# Fitting a minibinder to a Methylobacterium protein

The starting design is a 63-residue, three-helix minibinder that rests its second helix against a Methylobacterium protein of unassigned function. All structures and binding outcomes here are computational predictions, and none has been measured.

Target: MGRAWCVAGAAAAMVLVGSRACAEDAFEGRYLQNRPCRGDRTDPPSLRVTITPQQITYAGGTCAIKTRRGEGSRLIFGVACRFRSGITMGSDIVFTRQRGGVWHMIQGDGDFEADIYRCPD

Starting binder: MKTFEEVIEELVEELKEEIKKTGDTEKAFRKILLKMFHNIGDLSDEEFKEMYEILKRVVEELA

Predicted starting complex, target first:
Amino acid sequence: MGRAWCVAGAAAAMVLVGSRACAEDAFEGRYLQNRPCRGDRTDPPSLRVTITPQQITYAGGTCAIKTRRGEGSRLIFGVACRFRSGITMGSDIVFTRQRGGVWHMIQGDGDFEADIYRCPD
Amino acid sequence: MKTFEEVIEELVEELKEEIKKTGDTEKAFRKILLKMFHNIGDLSDEEFKEMYEILKRVVEELA
Repeated sequence: MGRAWCVAGAAAAMVLVGSRACAEDAFEGRYLQNRPCRGDRTDPPSLRVTITPQQITYAGGTCAIKTRRGEGSRLIFGVACRFRSGITMGSDIVFTRQRGGVWHMIQGDGDFEADIYRCPD
Repeated sequence: MKTFEEVIEELVEELKEEIKKTGDTEKAFRKILLKMFHNIGDLSDEEFKEMYEILKRVVEELA
């Protein structure tokens, strides 16, 4: 099974891509709020954020993603959040892409803001 | 690092300010709960309940 299909790109110099388009676009992952993520036990558990296609998980609870859309450097999520206590509330979360795997997060029409830093894989 | 007392005092003051600003007690309460959701990740379930009850009583007193 050595056919890595590396061959396809040769004739399309203009297409330069022969690339795997799936790796750099993933928004899902592990993040740390308000400070760079080391990806190890020194990262405070209370600041960890985990993003999957279905939900965004914080230390205080989980936000189920109900709707999503993109506008350039922004990702806009309509979410339903549930505290560990069982209390629920709906809101929007807007993520604006920054540099270096950082996103600026705004929730509740600016009621909460944080930068989230992507953890190494 | 903020103590439990400092956190709840700040939340109560912010709740009161928001109620005065908007005149919408329920919306103000929900906004403060959102801050708890993000800023109080180390609290036990019992501590969550205690803060929630304190904020709820403030809402009842101001309503």

On the binder's helix 2, L34, F37 and H38 cover a largely hydrophobic patch that includes target Y58, F83, M89 and F112. The following loop and helix 3 reach target F83, R84 and I87.

Substitutions always refer to the binder. Each trial modifies the incumbent, the best design so far, and is compared with it.

## Trial 1

Q: What does L33I/F37Q/L43I do? L33 touches target M89, F37 nestles among target residues including Y58 and F83, and L43 has a backbone hydrogen bond with target R84.

A: Computed binding goes down, and no reliable pose emerges. Replacing a well-packed ring with polar glutamine is a plausible cause.

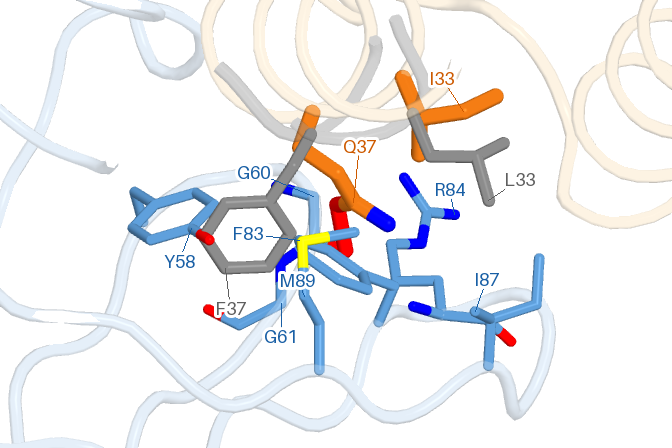
F37Q and L33I near target Y58, F83 and M89, with old side chains gray, new ones orange and target residues blue. These views use one predicted model apiece and draw its polar contacts as dashes; the text follows the consensus of the predictions, so the two can differ.

## Trial 2

Q: How does K31G/L33F/L34E/F48L fare? K31 meets target D111, L33 and L34 share target M89, and F48 leans on target F83.

A: It is inferior by the score, with an uncertain placement. Glutamate at 34 may be repelled by target D111, and glycine may loosen the helix.

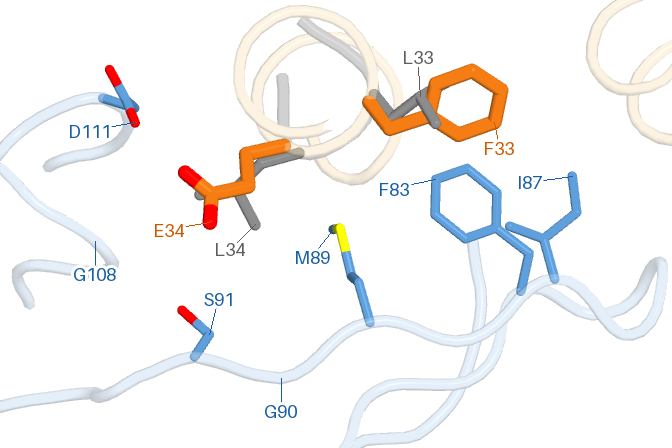
L34E and L33F beside target F83, M89 and D111.

## Trial 3

Q: What follows from L34S/D42E/S44A/F48K? L34 lies against target M89, Q107 and D111, and F48 against target F83. D42 and S44 have no lasting contacts.

A: The set is computed to be unfavorable, and its pose is unresolved. Making two hydrophobic side chains polar probably sacrifices packing.

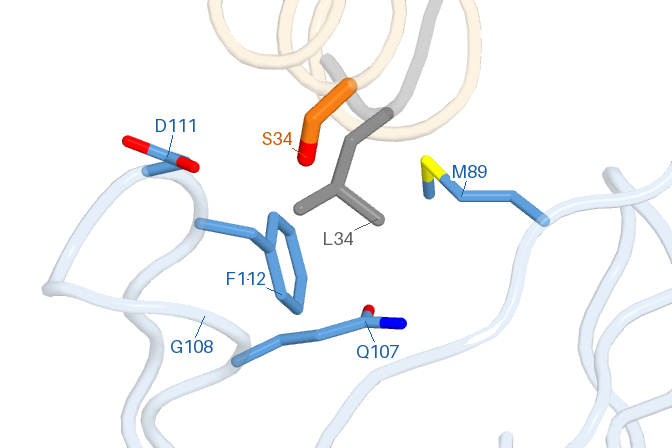
L34S with target M89, Q107 and D111.

## Trial 4

Q: What about L34Y/H38E/D42Q? L34 touches target M89, while H38 meets target Y58 and F112 and hydrogen-bonds to target Q107. D42 has no regular partner.

A: Computed binding falls, with no dependable pose. A carboxylate likely suits the aromatic surroundings of position 38 poorly.

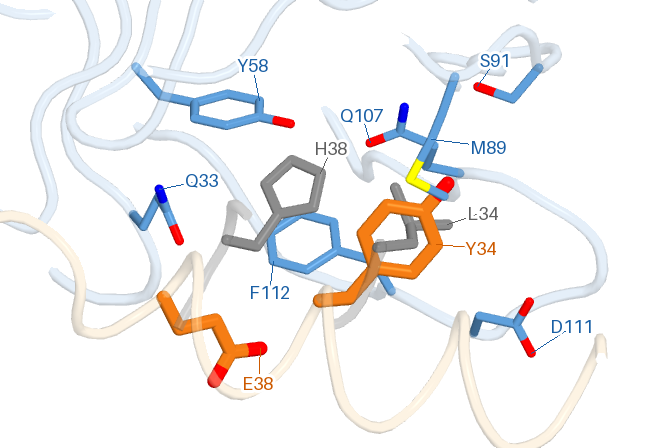
L34Y and H38E among target Y58, M89, Q107 and F112.

## Trial 5

Q: What does E13K/F37Y/I40F/L43D change? F37 sits against target Y58, G60 and F83, among others, and L43 has its backbone bond with target R84. E13 and I40 lack steady contacts.

A: Computed binding goes up sharply, and this becomes the incumbent. Y37 retains target G60 and F83, adding a hydrogen bond to target S85 and a backbone-to-backbone bond with G60. Binder H38 gains a backbone bond with target Q33.

D43 keeps the bond with target R84, F40 grazes target S46 and A59, and K13 stays uninvolved. Tyrosine, which offers both a ring and a hydroxyl, seems the likeliest contributor, though it is not tested alone.

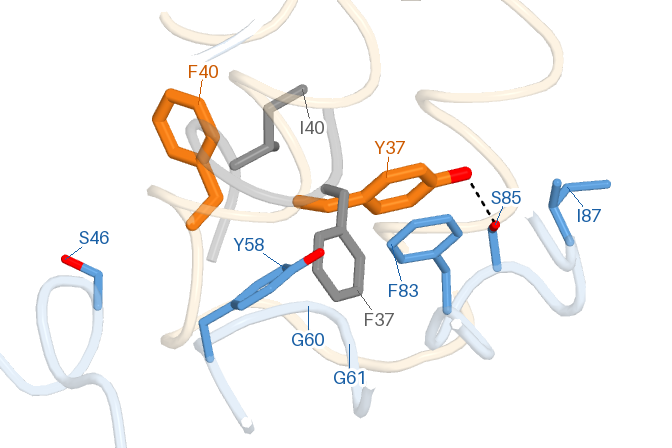
F37Y and I40F near target S46, G60, F83 and S85.

## Trial 6

Q: How does I8K/E9D/H38N compare? I8 and E9, on helix 1, have no steady target contact. H38 touches target Y58, M105 and F112 and bonds with target Q33 and Q107.

A: It is far inferior by the score and cannot be placed reliably. Asparagine may fill histidine's site poorly, and lysine at 8 could disturb the binder's fold.

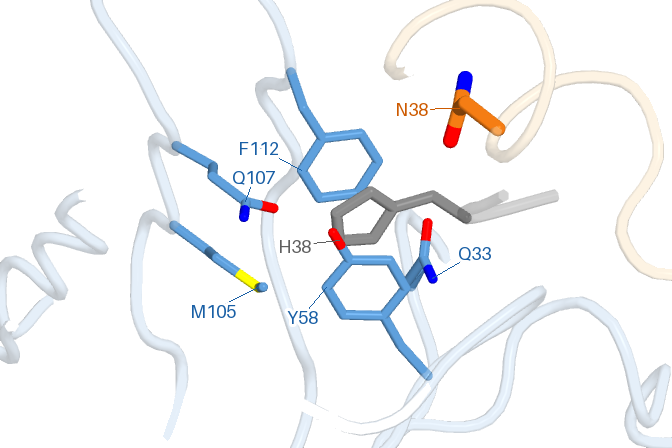
H38N facing target Y58, M105, Q107 and F112.

## Trial 7

Q: What happens with L33F/N39T/F48L? L33 now lacks a steady contact, N39 bonds to target Q33 and touches target F112, and F48 covers target G60, R84 and S85.

A: Computed binding drops steeply. F33 reaches target F83 and I87, but T39 trades its predecessor's contacts for a backbone bond with target S46, and L48 keeps only target R84. Binder H38 also loses target M105. The losses apparently outweigh the gains.

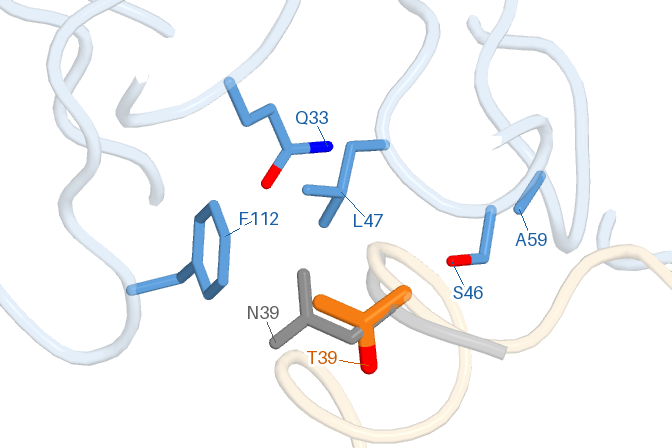
N39T beside target Q33, S46 and F112.

## Trial 8

Q: Where does G41F/D45Q/K49Y lead? G41 skims target S46, A59 and R84, D45 forms a salt bridge with that arginine, and K49 rests on target S85.

A: It is computed to be strongly unfavorable, with no clear pose. Removing the charge that pairs with target R84 is one possible reason.

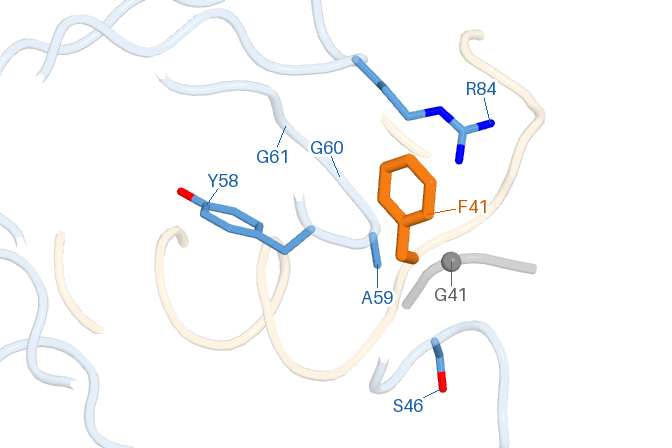
G41F laid onto the incumbent's pose, near target S46, A59 and R84.

## Trial 9

Q: What is the effect of N39Q/F40Y/S44Q/K49Y? N39 engages target Q33 and F112, and K49 target S85. F40 and S44 only brush the target.

A: Computed binding is essentially unchanged, so the incumbent stays. Q39 keeps both partners and adds target S46 and L47, Y49 still meets target S85, and Y40 and Q44 remain peripheral. Preserving the existing contacts may explain the tolerance.

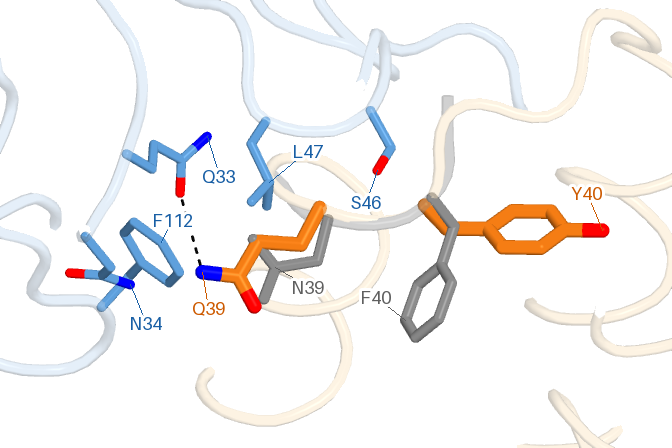
N39Q and F40Y with target Q33, S46, L47 and F112.

## Trial 10

Q: How does R30Y/N39H/F40T turn out? R30 forms a salt bridge with target D111, N39 bonds to target Q33, and F40 grazes target S46 and A59.

A: By the score it is much inferior, and its placement is uncertain. Tyrosine cannot replace arginine's charge, which may account for part of the loss.

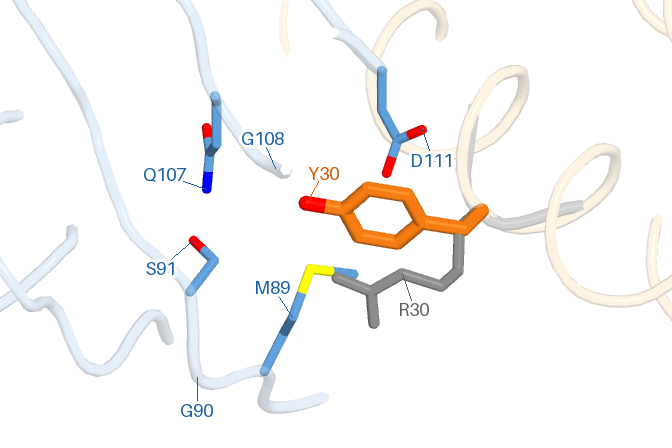
R30Y overlaid on the incumbent's pose, beside target M89 and D111.

## Trial 11

Q: What comes of L34P/K35L/Y37Q/F48N? L34 contacts target M89, Q107 and F112, which K35 also brushes. Y37 and F48 both meet target G60 and S85.

A: Computed binding goes far down, leaving no trustworthy pose. Proline probably disrupts helix 2, and two interface rings disappear at the same time.

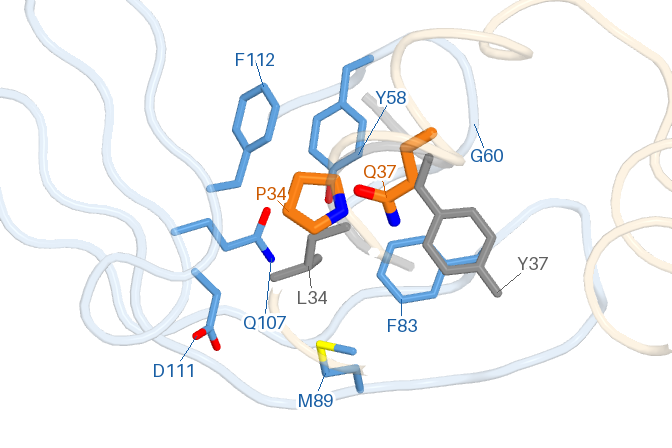
Y37Q and L34P laid onto the incumbent's pose, near target G60, F83 and M89.

## Trial 12

Q: And K27R/F40R/G41L? K27 pairs with target D111, while F40 and G41 lightly touch target S46 and A59.

A: The combination is computed to be unfavorable. R27 keeps the salt bridge and bonds to the backbone of target D109, L41 settles against target P45, S46 and A59, and R40 makes little contact. Binder H38 loses its backbone bond with target Q33, but the contacts do not clearly explain the decline.

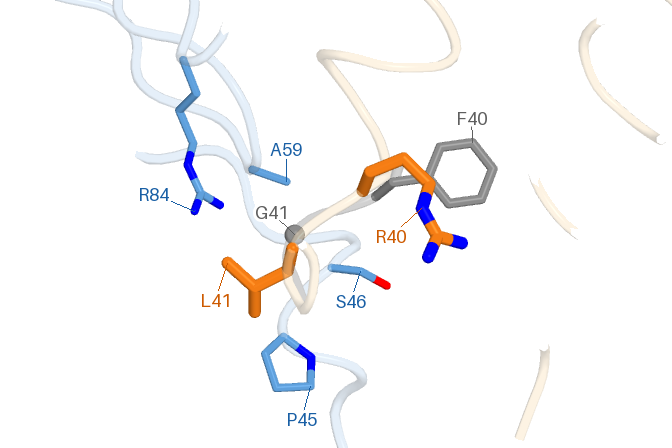
G41L and F40R near target P45, S46, A59 and R84.

## Trial 13

Q: What does K31N/H38W/K49N do? K31 lies against target D111, H38 against target Y58, M105 and F112, and K49 against target S85.

A: Computed binding falls sharply. Without a reliable pose, the cause is hard to assign. Losing two contacting lysines, one beside an acidic target residue, could matter regardless of the tryptophan.

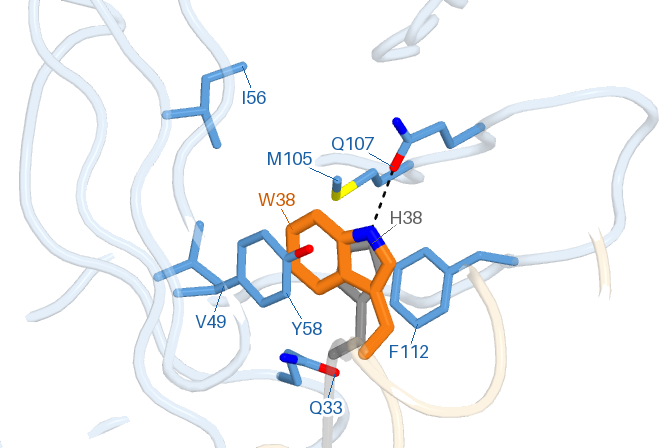
H38W among target V49, Y58, M105 and F112.

## Trial 14

Q: How does H38W/G41W/D42W fare? H38 occupies the site lined by target Y58, M105 and F112. G41 skims target S46, A59 and R84, and D42 brushes target P45.

A: It is far superior by the score and becomes the incumbent. W38 keeps histidine's contacts, including the bonds with target Q33 and Q107, and extends to target V49. W41 covers target P45, S46 and A59. W42 and S44 take over from D43 in backbone bonding with target R84, and binder L34 gains target F83.

Tryptophan plausibly fills the site at 38 more fully while still donating a hydrogen bond. Yet H38W also appears in trial 13, so the accompanying substitutions matter.

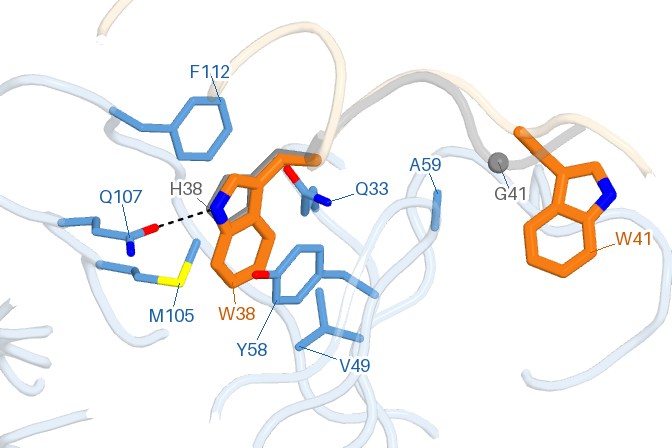
H38W and G41W with target V49, Y58, A59 and F112.

## Trial 15

Q: What about K31D/D45N/K49M? K31 touches target D111, D45 forms a salt bridge with target R84, and K49 meets target S85.

A: The set is computed to be highly unfavorable, with no settled pose. Charge is a likely cause: D31 would face another acid, and N45 cannot form the salt bridge.

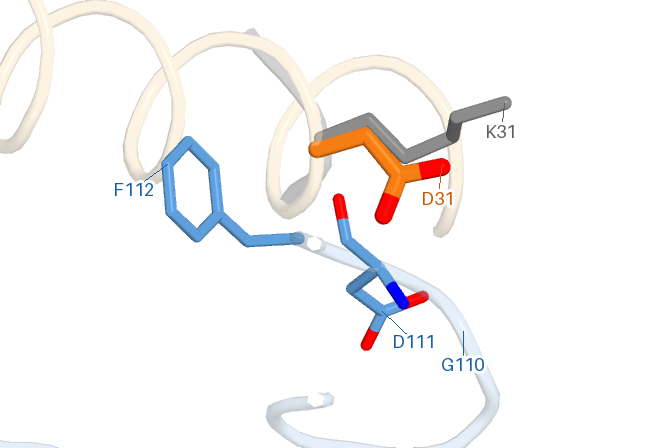
K31D superimposed on the incumbent's pose, by target G110, D111 and F112.

## Trial 16

Q: What follows from L34Y/K35F/Y37L/Y52W? L34 sits among target F83, M89 and F112, and K35 grazes the last. Y37 bonds with target G60 and S85, and Y52 touches target I87.

A: It is markedly inferior by the score, and the pose is unresolved. Leucine lacks the ring and hydroxyl of Y37, while tyrosine may crowd position 34.

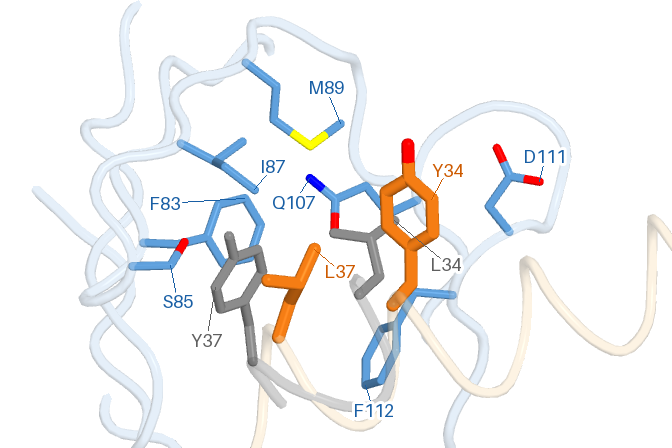
Y37L and L34Y near target F83, S85, M89 and F112.

## Trial 17

Q: How does W38H/S44T/F48L/E50K compare? W38 reaches target V49, Y58, M105 and F112, S44 has a backbone bond with target R84, and F48 covers target G60, R84 and S85. E50 has no steady partner.

A: Computed binding goes down heavily. H38 keeps the hydrogen bonds but loses target V49 and M105. T44 only brushes target R84, L48 loses target G60, and K50 stays uninvolved. This suggests that hydrogen bonds at 38 cannot make up for thinner packing.

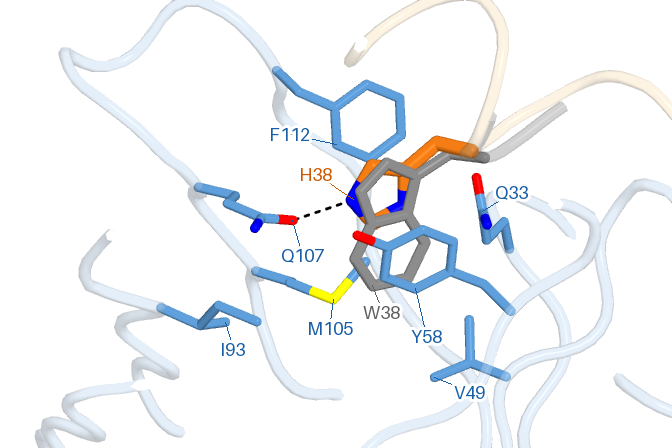
W38H facing target V49, Y58, M105 and Q107.

## Trial 18

Q: What happens with Y37Q/W38Y/F40E/K49Y? Y37 engages target G60, F83 and S85, and W38 the site around target Y58. F40 skims target S46 and A59, and K49 meets target S85.

A: The variant is computed to be very unfavorable and has no dependable pose. Changing both central aromatics is the likeliest cause, since K49Y is tolerated in trial 9.

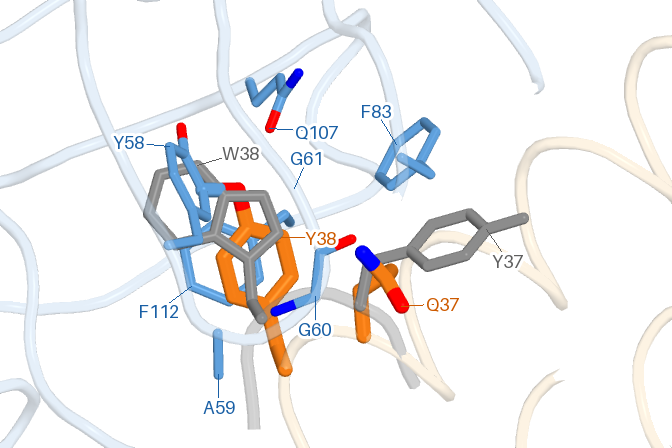
W38Y and Y37Q among target Y58, G60, F83 and F112.

## What the target wants

The best design comes from trial 14 and is far superior to the start by the score, with a confidently predicted interface. It carries E13K/F37Y/I40F/L43D from trial 5, plus H38W/G41W/D42W.

Final binder: MKTFEEVIEELVKELKEEIKKTGDTEKAFRKILLKMYWNFWWDSDEEFKEMYEILKRVVEELA

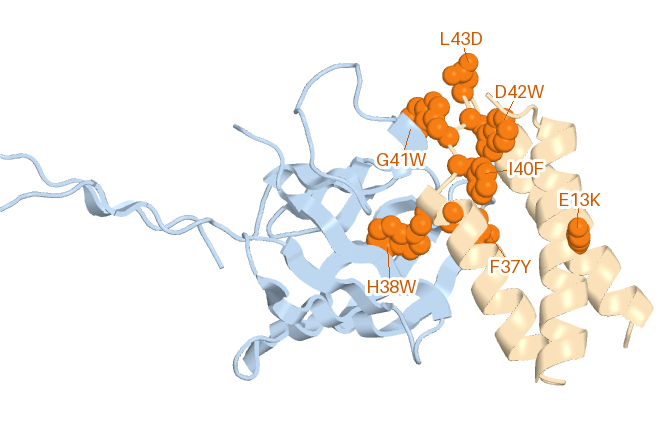
The final complex, with the target pale blue, the binder pale orange and side chains that differ from the start as orange spheres.

Because substitutions always come in groups, preferences at single positions are inferences. The predictions favor a hydrophobic core on helix 2 that also makes hydrogen bonds. Leucine at 34 fits against target F83, M89 and F112. Tyrosine at 37 touches target F83 and bonds to target S85, while tryptophan at 38 spans target V49, Y58, M105 and F112. An amide at 39 maintains a bond to target Q33.

Around that core, the favored design places aromatic rings at 41, over target P45, S46 and A59, at 48, over target G60, R84 and S85, and at 52, on target I87. Its charges complement the target's, with basic residues at 27, 30 and 31 near target D111 and aspartate at 45 opposite target R84.

The predictions disfavor sets that put polar residues, tyrosine or proline at 34, remove the ring at 37, 38 or 48, or neutralize or reverse the charges facing target D111 and R84.